The surface that the binder covered was a patchwork of helices and loops, with both hydrophobic and charged side chains. It belonged to an acyl carrier protein from Burkholderiales, and the binder was an antibody Fv.

Target sequence: MTTTTLAGIRQAVIDSVQAIAPEADFAALDPRRPFREELDLDSFDFLNVLIELHARLGVEIPEADYARVGTLEALLAYLAARLDARSGP

Starting heavy and light chains: VH: QVHLQQSGAELMKPGASVKISCKATGYNIAKHSTEWVKQRPGHGLEWLGEINPWLEYIHYNEKFKGKATFTTDTSSNTAYMQLSSLTSEDSAVYYCSRSALDIGMDYWGQGTSVTVSS VL: DIVMTQATPSIPVTPGESVSISCRSNKSLLDSNGNTLLYWFLQRPGQSPRLLIFRASNRFSGVPDRFSGSGSGTAFTLRISRVEAADVGIYFCLQSVERPATFGAGTKLELK

Co-folded model of the target and the binder:
Amino acid sequence: MTTTTLAGIRQAVIDSVQAIAPEADFAALDPRRPFREELDLDSFDFLNVLIELHARLGVEIPEADYARVGTLEALLAYLAARLDARSGP
Amino acid sequence: QVHLQQSGAELMKPGASVKISCKATGYNIAKHSTEWVKQRPGHGLEWLGEINPWLEYIHYNEKFKGKATFTTDTSSNTAYMQLSSLTSEDSAVYYCSRSALDIGMDYWGQGTSVTVSS
Amino acid sequence: DIVMTQATPSIPVTPGESVSISCRSNKSLLDSNGNTLLYWFLQRPGQSPRLLIFRASNRFSGVPDRFSGSGSGTAFTLRISRVEAADVGIYFCLQSVERPATFGAGTKLELK
């Protein structure tokens, strides 16, 4: 069974971003603003964050969805939806 | 149906504190931001801030930091705002609103009138 | 803070007329994802605000198609065709591109 706790998903996102940007301060991060701007990440960094998330959560985010996952709030909502669907009927 | 029910009107003395409740039905308050808005005649609408239990995120408008405190009780599906050290400038109608991803403040409570006696 | 300006405090209308309400910001409301974070609300007398338009031009569920939003950058318009008595109230714009979110002062639509 997939672990789909909201806290677990949030922690996986934090860990994935910090793997790319170790000094990221999530307490100061505005979850509704693009986290690339908040964390000064370039497009390669963004892609690497998504790769880290795939490794941790098993969710691949297709390029068509990149515009939908640019904020912490949107990314968490997207992942929760994808993981709920994988937990079964 | 999504609905936000706020607690009733309050008549308060200066220096007191008041706690306004915002009970949600039709959705899980733990999974959404709840935003708070103040309305006074002549001052329009002022955004007080937001709380999101899942994001473990609270943001206060700097003008109201120390005045307003946001909490949630997920077991009762209720958000709260406490106003401290009340003055006549705190006399207003206060709204809670659900914030929906990509849409914004889509459903609002009916408002809670707070009147601080002079 | 971003300042939102609604230059016209009141617009008298006759039912059936079309009207435009303007809102300007002192800073672009376009975020890095290409979204324009501008919102329109109606507050009828004695009621809470009600969302009409989100992200500059998208009508919220249940809002009649005679309401339309347009604009980009720093200048925005809410257009109401064939105004009805139920449209009377105060119209507010809101930006949420930066915290604190800020509202315009409102434009009151009232019957002649």

All structures and binding outcomes here were computed rather than measured. Residues are numbered sequentially along each chain, not by an antibody convention. Those marked heavy or light, and all replacements, belong to the binder. Each step modified the parent sequence, meaning the best design up to that point.

## Step 1: heavy 101

Heavy Leu101Pro altered CDR-H3. The leucine had no contacts to describe, because the starting design could not be placed reliably on the target. According to the model, the replacement likely enhanced binding greatly, and it was kept.

Pro101 rested on the target's helical Glu73, Ala74 and Ala77. Proline restricts the backbone, so it may have steadied the loop while fitting the shallow surface left by the alanines.

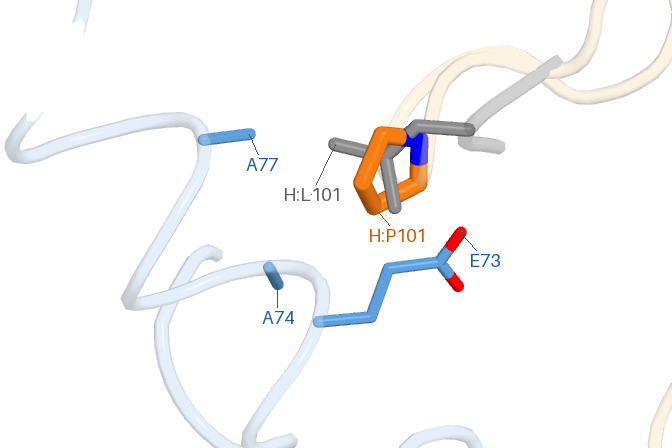
Heavy Leu101Pro beside target Glu73, Ala74 and Ala77, with the old side chain gray, the new one orange and the target's residues blue. These views use one predicted model apiece and draw its polar contacts as dashes; the text follows the consensus of the predictions, so the two can differ.

## Step 2: heavy 55 and 57

Heavy Leu55Thr + Tyr57Trp changed CDR-H2. Leu55 had touched target Pro31, Glu73 and Leu76, while Tyr57 lay on Pro31 and hydrogen-bonded to Asp30. Against the parent sequence, the pair was predicted to win on binding, and both were carried forward.

Thr55 gave up Leu76. Trp57 lost the hydrogen bond but spread across target Leu29, Asp30 and Pro31, and heavy Trp54 gained target Ala77. A broader ring on the loop and a smaller neighbor may have improved the fit, though their contributions could not be separated.

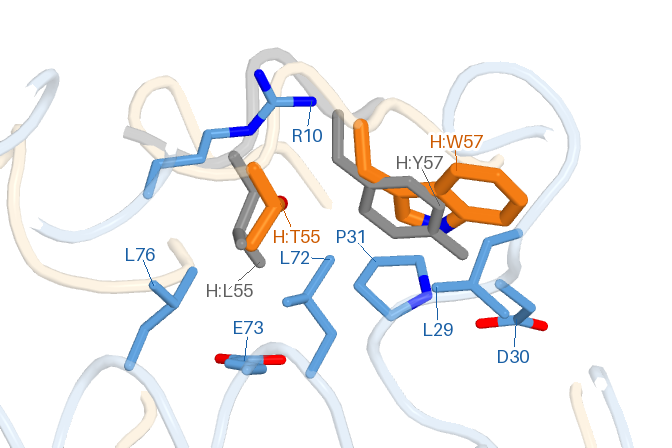
Heavy Leu55Thr + Tyr57Trp near target Leu29, Asp30, Pro31, Glu73 and Leu76.

## Step 3: heavy 54 and 57, light 35

Heavy Trp54Val + heavy Trp57Arg + light Asn35Trp came next. Trp54 had nestled among target Leu6, Ile9, Arg10, Leu76, Ala77 and Ala80, with hydrogen bonds to Arg10 and the Leu6 backbone. Trp57 covered the target's Leu29 to Pro31 loop, and Asn35 hydrogen-bonded to its Ala67 backbone. The predicted effect on binding was strongly unfavorable, so the parent stayed.

No dependable pose emerged. Removing both heavy-chain rings probably sacrificed much packing, although the bulky light-chain replacement could also have interfered.

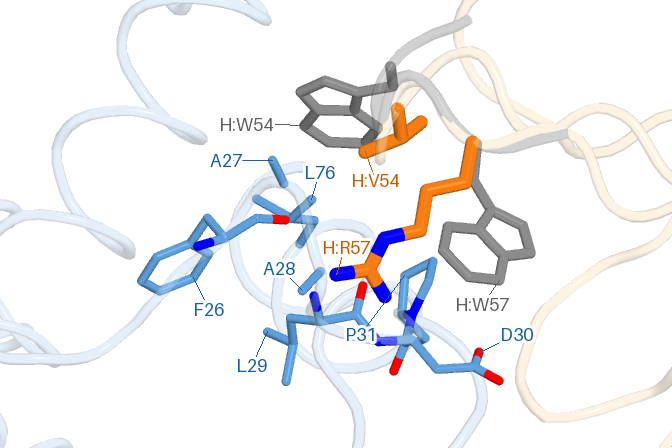
Heavy Trp54Val + Trp57Arg laid onto the parent's pose, near target Leu29, Asp30, Pro31 and Leu76.

## Step 4: heavy 55 and 57

In heavy Thr55Phe + Trp57Tyr, the outgoing threonine had touched target Pro31 and Glu73, and the tryptophan Leu29 through Pro31. What this variant did to predicted binding was reduce it sharply, and it was dropped.

Phe55 added target Leu72 and Leu76, but Tyr57 held only Pro31, and heavy Trp54 lost target Ala77. Extra bulk at 55 apparently could not make up for thinner loop coverage, and may itself have displaced its neighbor.

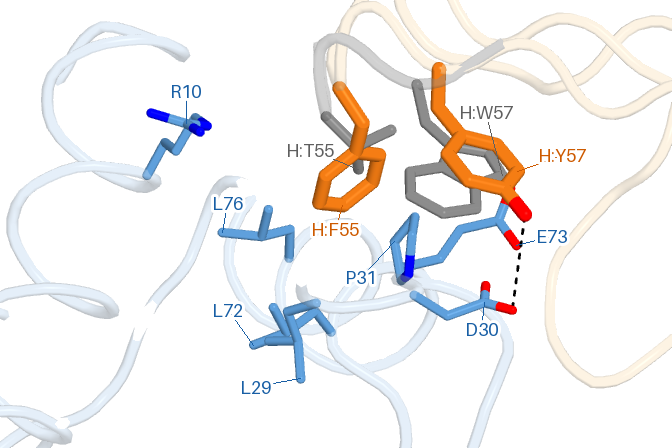
Heavy Thr55Phe + Trp57Tyr near target Leu29, Pro31, Leu72, Glu73 and Leu76.

## Step 5: heavy 33, 101 and 102

Heavy Ser33Gly + Pro101Ile + Asp102Glu involved CDR-H1 and CDR-H3. Ser33 had hydrogen-bonded to target Glu73, Pro101 sat on Glu73, Ala74 and Ala77, and Asp102 formed a salt bridge with Arg68. The model indicated that the set likely diminished binding greatly, and none of it was kept.

The variant had no reliable placement. Given step 1, losing the proline was the leading suspect, though it was not isolated here.

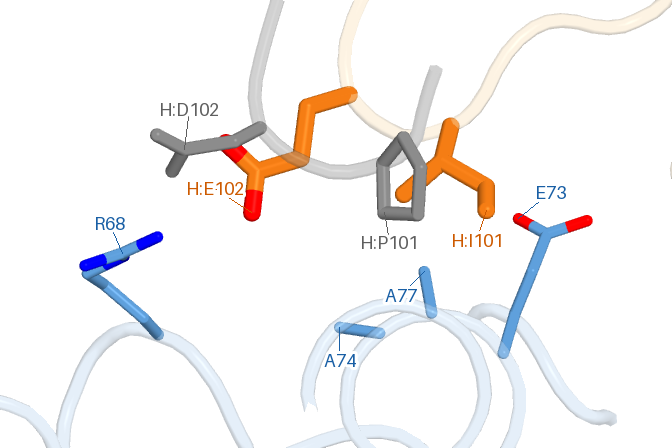
Heavy Pro101Ile + Asp102Glu near target Arg68, Glu73, Ala74 and Ala77.

## Step 6: heavy 54, light 31 and 33

Heavy Trp54Phe + light Asp31Asn + light Asn33Leu spanned both chains. Trp54 occupied the hydrophobic patch around target Leu6 and Leu76. In CDR-L1, Asp31 grazed target Pro34, while Asn33 touched Pro34 and Gly70 and hydrogen-bonded to the Gly70 backbone. Compared with the parent, the variant likely won on predicted binding, and it became the new parent.

Phe54 retained target Leu6, Ile9, Leu76 and Ala80 without the tryptophan's hydrogen bonds. Light Asn31 still grazed Pro34, and Leu33 kept the packing alone. Heavy Thr55, through its backbone, and heavy Glu56 now engaged target Arg10. Heavy Ser33 switched from target Glu73 to Arg32, and light Asn35 released Ala67. The gain may have come from this resettling, with no single replacement earning the credit.

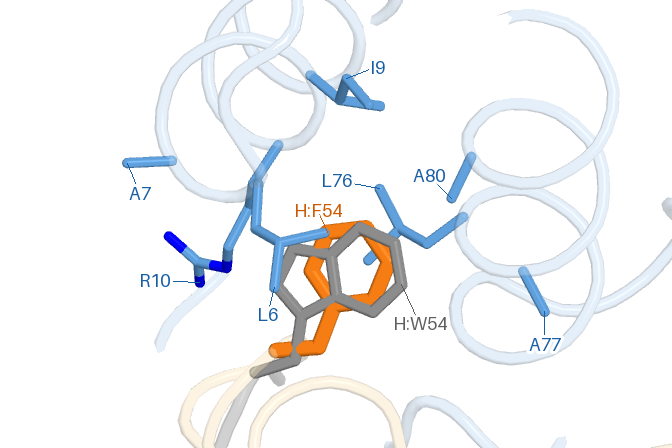
Heavy Trp54Phe among target Leu6, Ile9, Arg10, Leu76 and Ala80.

## Step 7: heavy 54 and 55

Heavy Phe54Tyr + Thr55His replaced the ring in the hydrophobic patch and the threonine touching target Arg10, Pro31 and Glu73. The computed effect was very unfavorable for binding, and the parent was retained.

The model found no convincing pose. Either a hydroxyl among nonpolar residues or a larger side chain at 55 might have disrupted the fit.

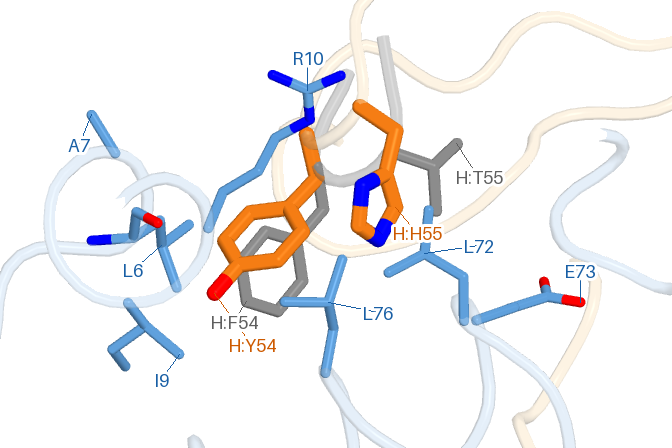
Heavy Phe54Tyr + Thr55His laid onto the parent's pose, near target Leu6, Ile9, Arg10, Glu73 and Leu76.

## Step 8: heavy 31 and 54, light 96

Heavy Lys31Ile + heavy Phe54Leu + light Ser96Asp followed. Lys31 had touched target Leu6 and paired with Asp84, Phe54 filled the patch, and Ser96 had no lasting target contact. The variant reduced predicted binding by a wide margin and was discarded.

Ile31 kept Leu6 but lost the salt bridge, and Leu54 reached only Leu6 and Leu76. Light Asp96 paired with target Arg32, yet heavy Ser33 and Ser99 lost their hydrogen bonds to that arginine, and heavy Glu50 came near the like-charged target Glu73. The new salt bridge seemed poor compensation.

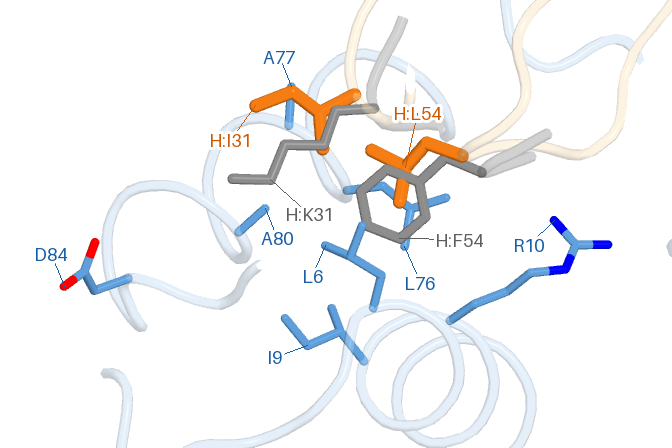
Heavy Phe54Leu + Lys31Ile near target Leu6, Ile9, Leu76, Ala80 and Asp84.

## Step 9: heavy 54, 57 and 101

Heavy Phe54Gly + Trp57Tyr + Pro101Ala changed the residues lying on the target's hydrophobic patch, its Leu29 to Pro31 loop, and its Glu73 and Ala74, respectively. From what the model said, binding likely fell steeply, so the parent stood.

No trustworthy complex formed. Smaller side chains and a looser backbone probably undermined several anchors at once.

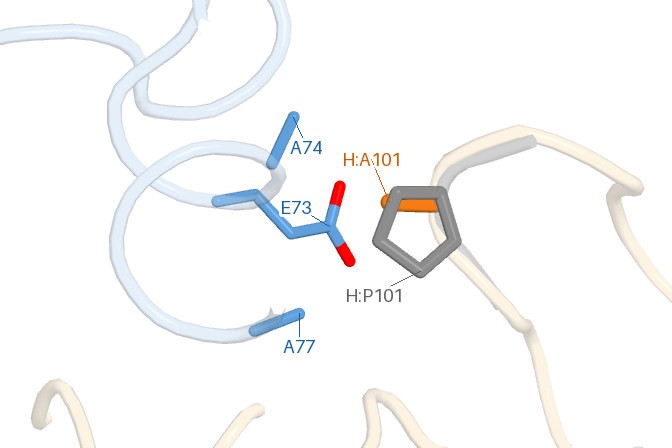
Heavy Pro101Ala laid onto the parent's pose, near target Glu73, Ala74 and Ala77.

## Step 10: heavy 55

Heavy Thr55Ala trimmed a residue that touched target Pro31 and Glu73 and made a backbone hydrogen bond to Arg10. Against the parent, it was predicted to lose heavily on binding and was not adopted.

The pose became uncertain. Since alanine can make the same backbone bond, the threonine side chain probably mattered, through packing or by shaping CDR-H2.

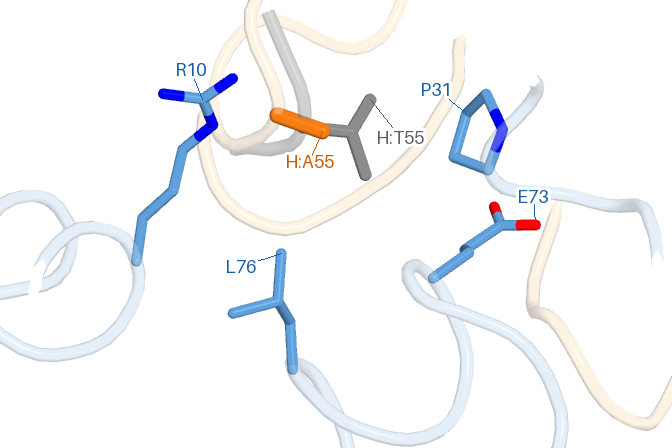
Heavy Thr55Ala laid onto the parent's pose, near target Arg10, Pro31, Glu73 and Leu76.

## Step 11: heavy 29 and 102, light 98

Heavy Ile29Val + heavy Asp102Glu + light Glu98Asp were all conservative. None of the old residues held a steady target contact in this parent, Asp102 included. The predicted effect was favorable for binding, and all three were carried forward.

Heavy Glu102 formed a salt bridge with target Arg68, and light Asp98 with target Arg33, while heavy Val29 remained out of contact. One acid grew and the other shrank, suggesting that placement of the charge mattered more than length itself. Neither was tested alone.

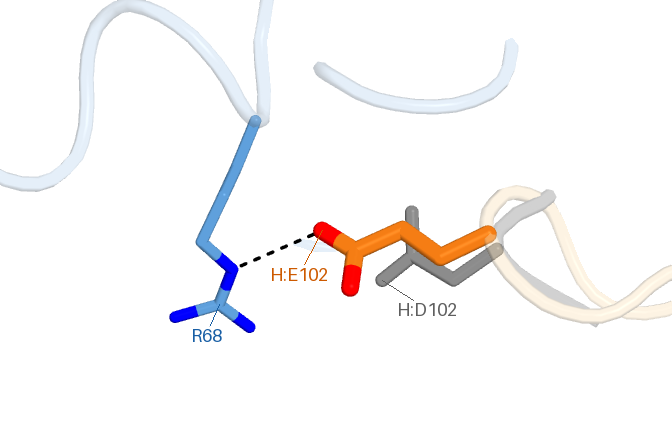
Heavy Asp102Glu beside target Arg68.

## Step 12: heavy 54

Heavy Phe54Leu, by itself, removed the ring that touched target Leu6, Ile9, Leu76 and Ala80. What it did to computed binding was weaken it, so phenylalanine stayed.

Leu54 kept Leu6 and Leu76 and gained Ala77, but missed Ile9 and Ala80. Heavy Asn52 gained a hydrogen bond to target Glu73, while heavy Glu50 approached that same acid. Leucine was suitably nonpolar but probably too small to span the patch.

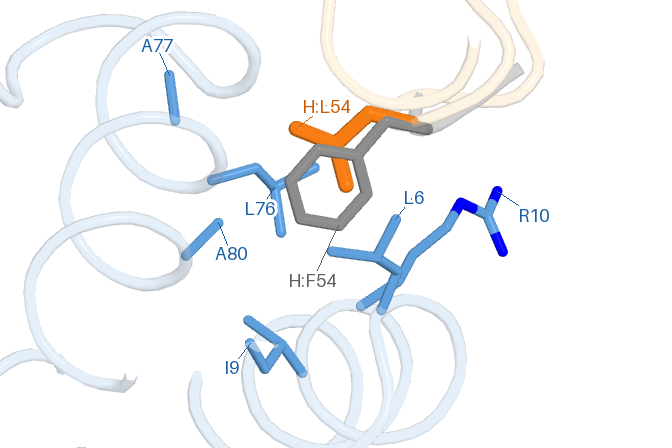
Heavy Phe54Leu among target Leu6, Ile9, Leu76, Ala77 and Ala80.

## Step 13: heavy 54, 55 and 57

Heavy Phe54Trp + Thr55Leu + Trp57Tyr restored the starting CDR-H2, replacing residues that covered the target's patch, its Pro31 and Glu73, and its Leu29 to Pro31 loop. The model suggested greatly diminished binding, and the reversion was dropped.

Trp54 regained its hydrogen bonds, Leu55 added target Leu72 and Leu76, and heavy Ser33 bonded to target Glu73. However, position 55 lost its bond to Arg10, and Tyr57 touched only Pro31. As in step 4, bulk at 55 with less coverage from 57 appeared to be a poor trade.

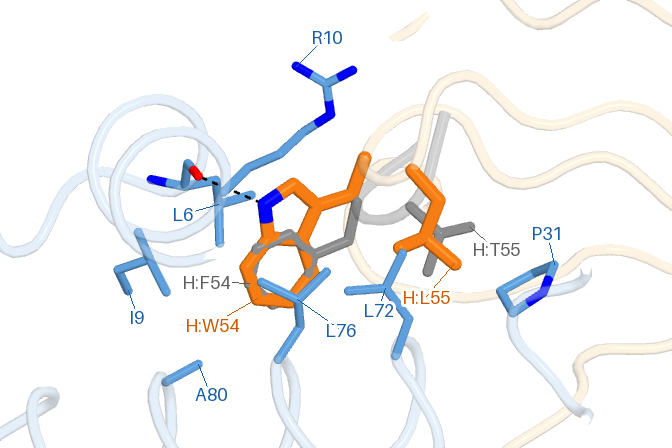
Heavy Phe54Trp + Thr55Leu near target Leu6, Arg10, Pro31, Leu72 and Leu76.

## Step 14: heavy 31, 55 and 102

Heavy Lys31Arg + Thr55His + Glu102Asp altered the salt-bridge partners of target Asp84 and Arg68, along with the threonine beside Pro31 and Glu73. The variant lost badly to the parent on predicted binding and was set aside.

It could not be positioned with confidence. Histidine at 55 had also accompanied a lost pose in step 7, but the altered reach of either charged residue could have contributed.

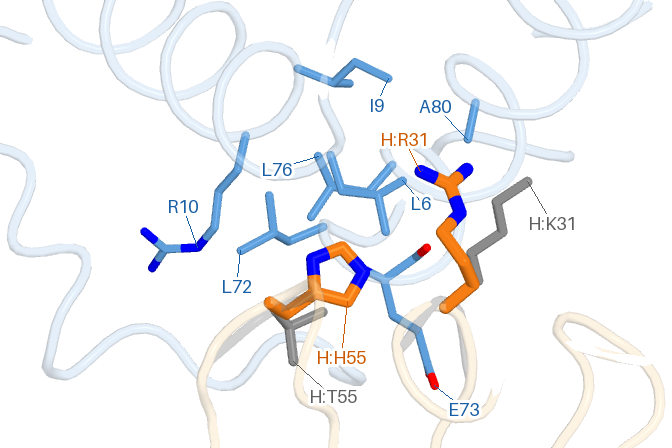
Heavy Thr55His + Lys31Arg laid onto the parent's pose, near target Leu6, Arg10, Glu73 and Leu76.

## Step 15: heavy 56

Heavy Glu56Ala removed an acid that lay against target Arg10 and formed a salt bridge with it. The modelled effect was unfavorable for binding, and glutamate was retained.

Ala56 only brushed Arg10. The pose survived, suggesting that the charge pair strengthened the interface without being essential to it.

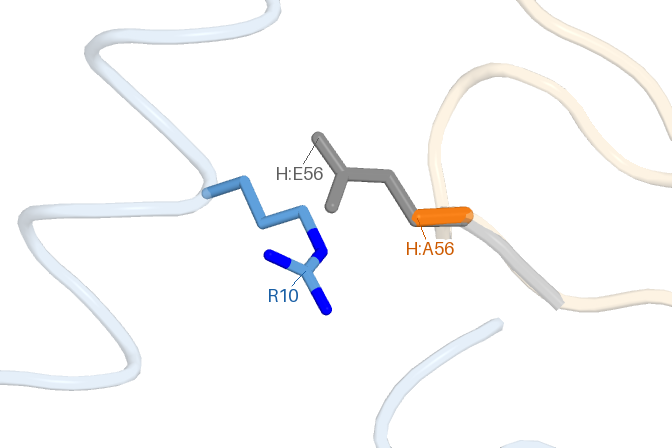
Heavy Glu56Ala beside target Arg10.

## Step 16: heavy 54

Heavy Phe54Tyr added a hydroxyl to the ring lying among target Leu6, Ile9, Leu76 and Ala80. This lowered predicted binding drastically, and the parent was unchanged.

No reliable pose remained. The larger tryptophan had fitted here, so size alone was an unlikely cause. More plausibly, the hydroxyl pointed into a nonpolar spot with neither room nor a partner for it.

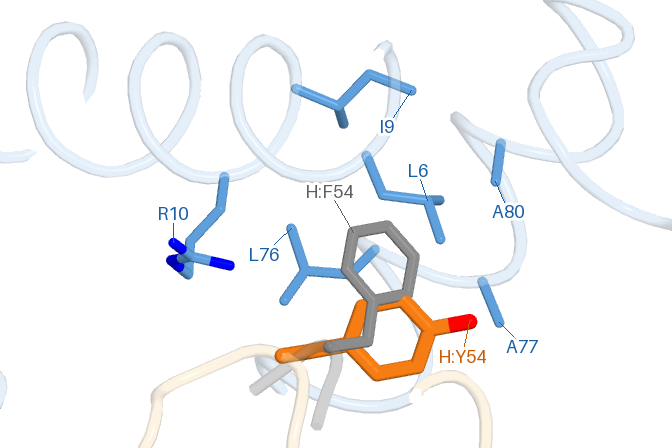
Heavy Phe54Tyr laid onto the parent's pose, among target Leu6, Ile9, Leu76 and Ala80.

## Step 17: heavy 31, 54 and 55

Heavy Lys31Ile + Phe54Leu + Thr55Ile replaced the partner of target Asp84, the ring in the patch, and the residue bonded to target Arg10. By the model's account, binding likely declined greatly, and the variant was not kept.

Ile31 touched only Leu6, and Leu54 only Leu6 and Leu76. Ile55 gained Leu76 but lost the Arg10 bond, while heavy Ser33 bonded to target Glu73. The drop exceeded that of Phe54Leu alone, so the lost polar contacts probably added to the cost.

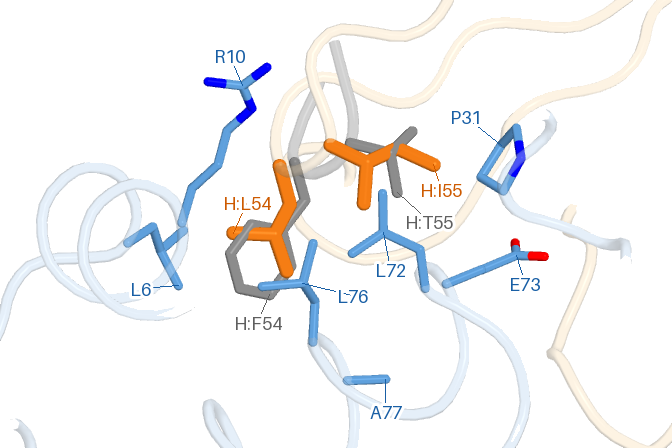
Heavy Phe54Leu + Thr55Ile near target Leu6, Arg10, Pro31, Glu73 and Leu76.

## The resulting design

The best design came from step 11 and combined the replacements of steps 1, 2, 6 and 11. Its predicted binding far exceeded that of the start, and its modelled interface was confident.

Final sequence: VH: QVHLQQSGAELMKPGASVKISCKATGYNVAKHSTEWVKQRPGHGLEWLGEINPFTEWIHYNEKFKGKATFTTDTSSNTAYMQLSSLTSEDSAVYYCSRSAPEIGMDYWGQGTSVTVSS VL: DIVMTQATPSIPVTPGESVSISCRSNKSLLNSLGNTLLYWFLQRPGQSPRLLIFRASNRFSGVPDRFSGSGSGTAFTLRISRVEAADVGIYFCLQSVDRPATFGAGTKLELK

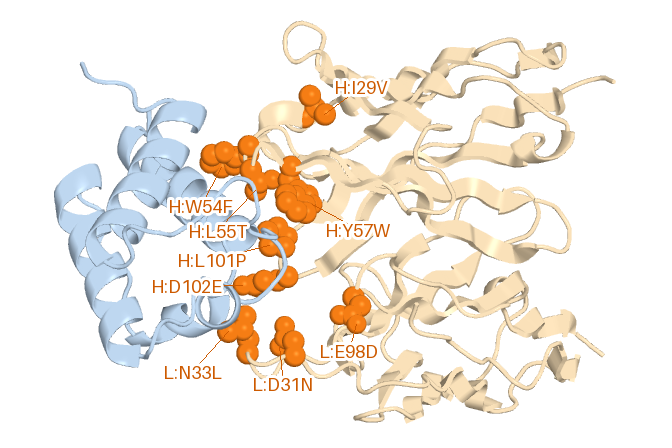
The whole final complex, with the target pale blue, the binder pale orange and side chains that differ from the start as orange spheres.

The predictions favored a core built from the heavy chain: phenylalanine at 54 in the target's Leu6, Ile9, Leu76 and Ala80 patch, a compact threonine at 55, and proline at 101 against the helix bearing Ala74 and Ala77. Tryptophan at 57 covered the target's Leu29 to Pro31 loop, although it was never tested alone.

Around this core, they favored complementary charges. Heavy Glu56 met target Arg10, heavy Glu102 met Arg68, light Asp98 met Arg33, heavy Lys31 met Asp84, and light Arg99 met Asp30. Target Arg32 was held by heavy Glu35, Glu50, Ser33 and Ser99. Of these pairings, only that of Glu56 was probed in isolation.

The predictions argued against tyrosine or leucine at heavy 54 and alanine at heavy 55 or 56. On evidence from combined replacements, they also discouraged larger residues at heavy 55, tyrosine at heavy 57, and trading the charge at heavy 31 for a hydrophobic side chain.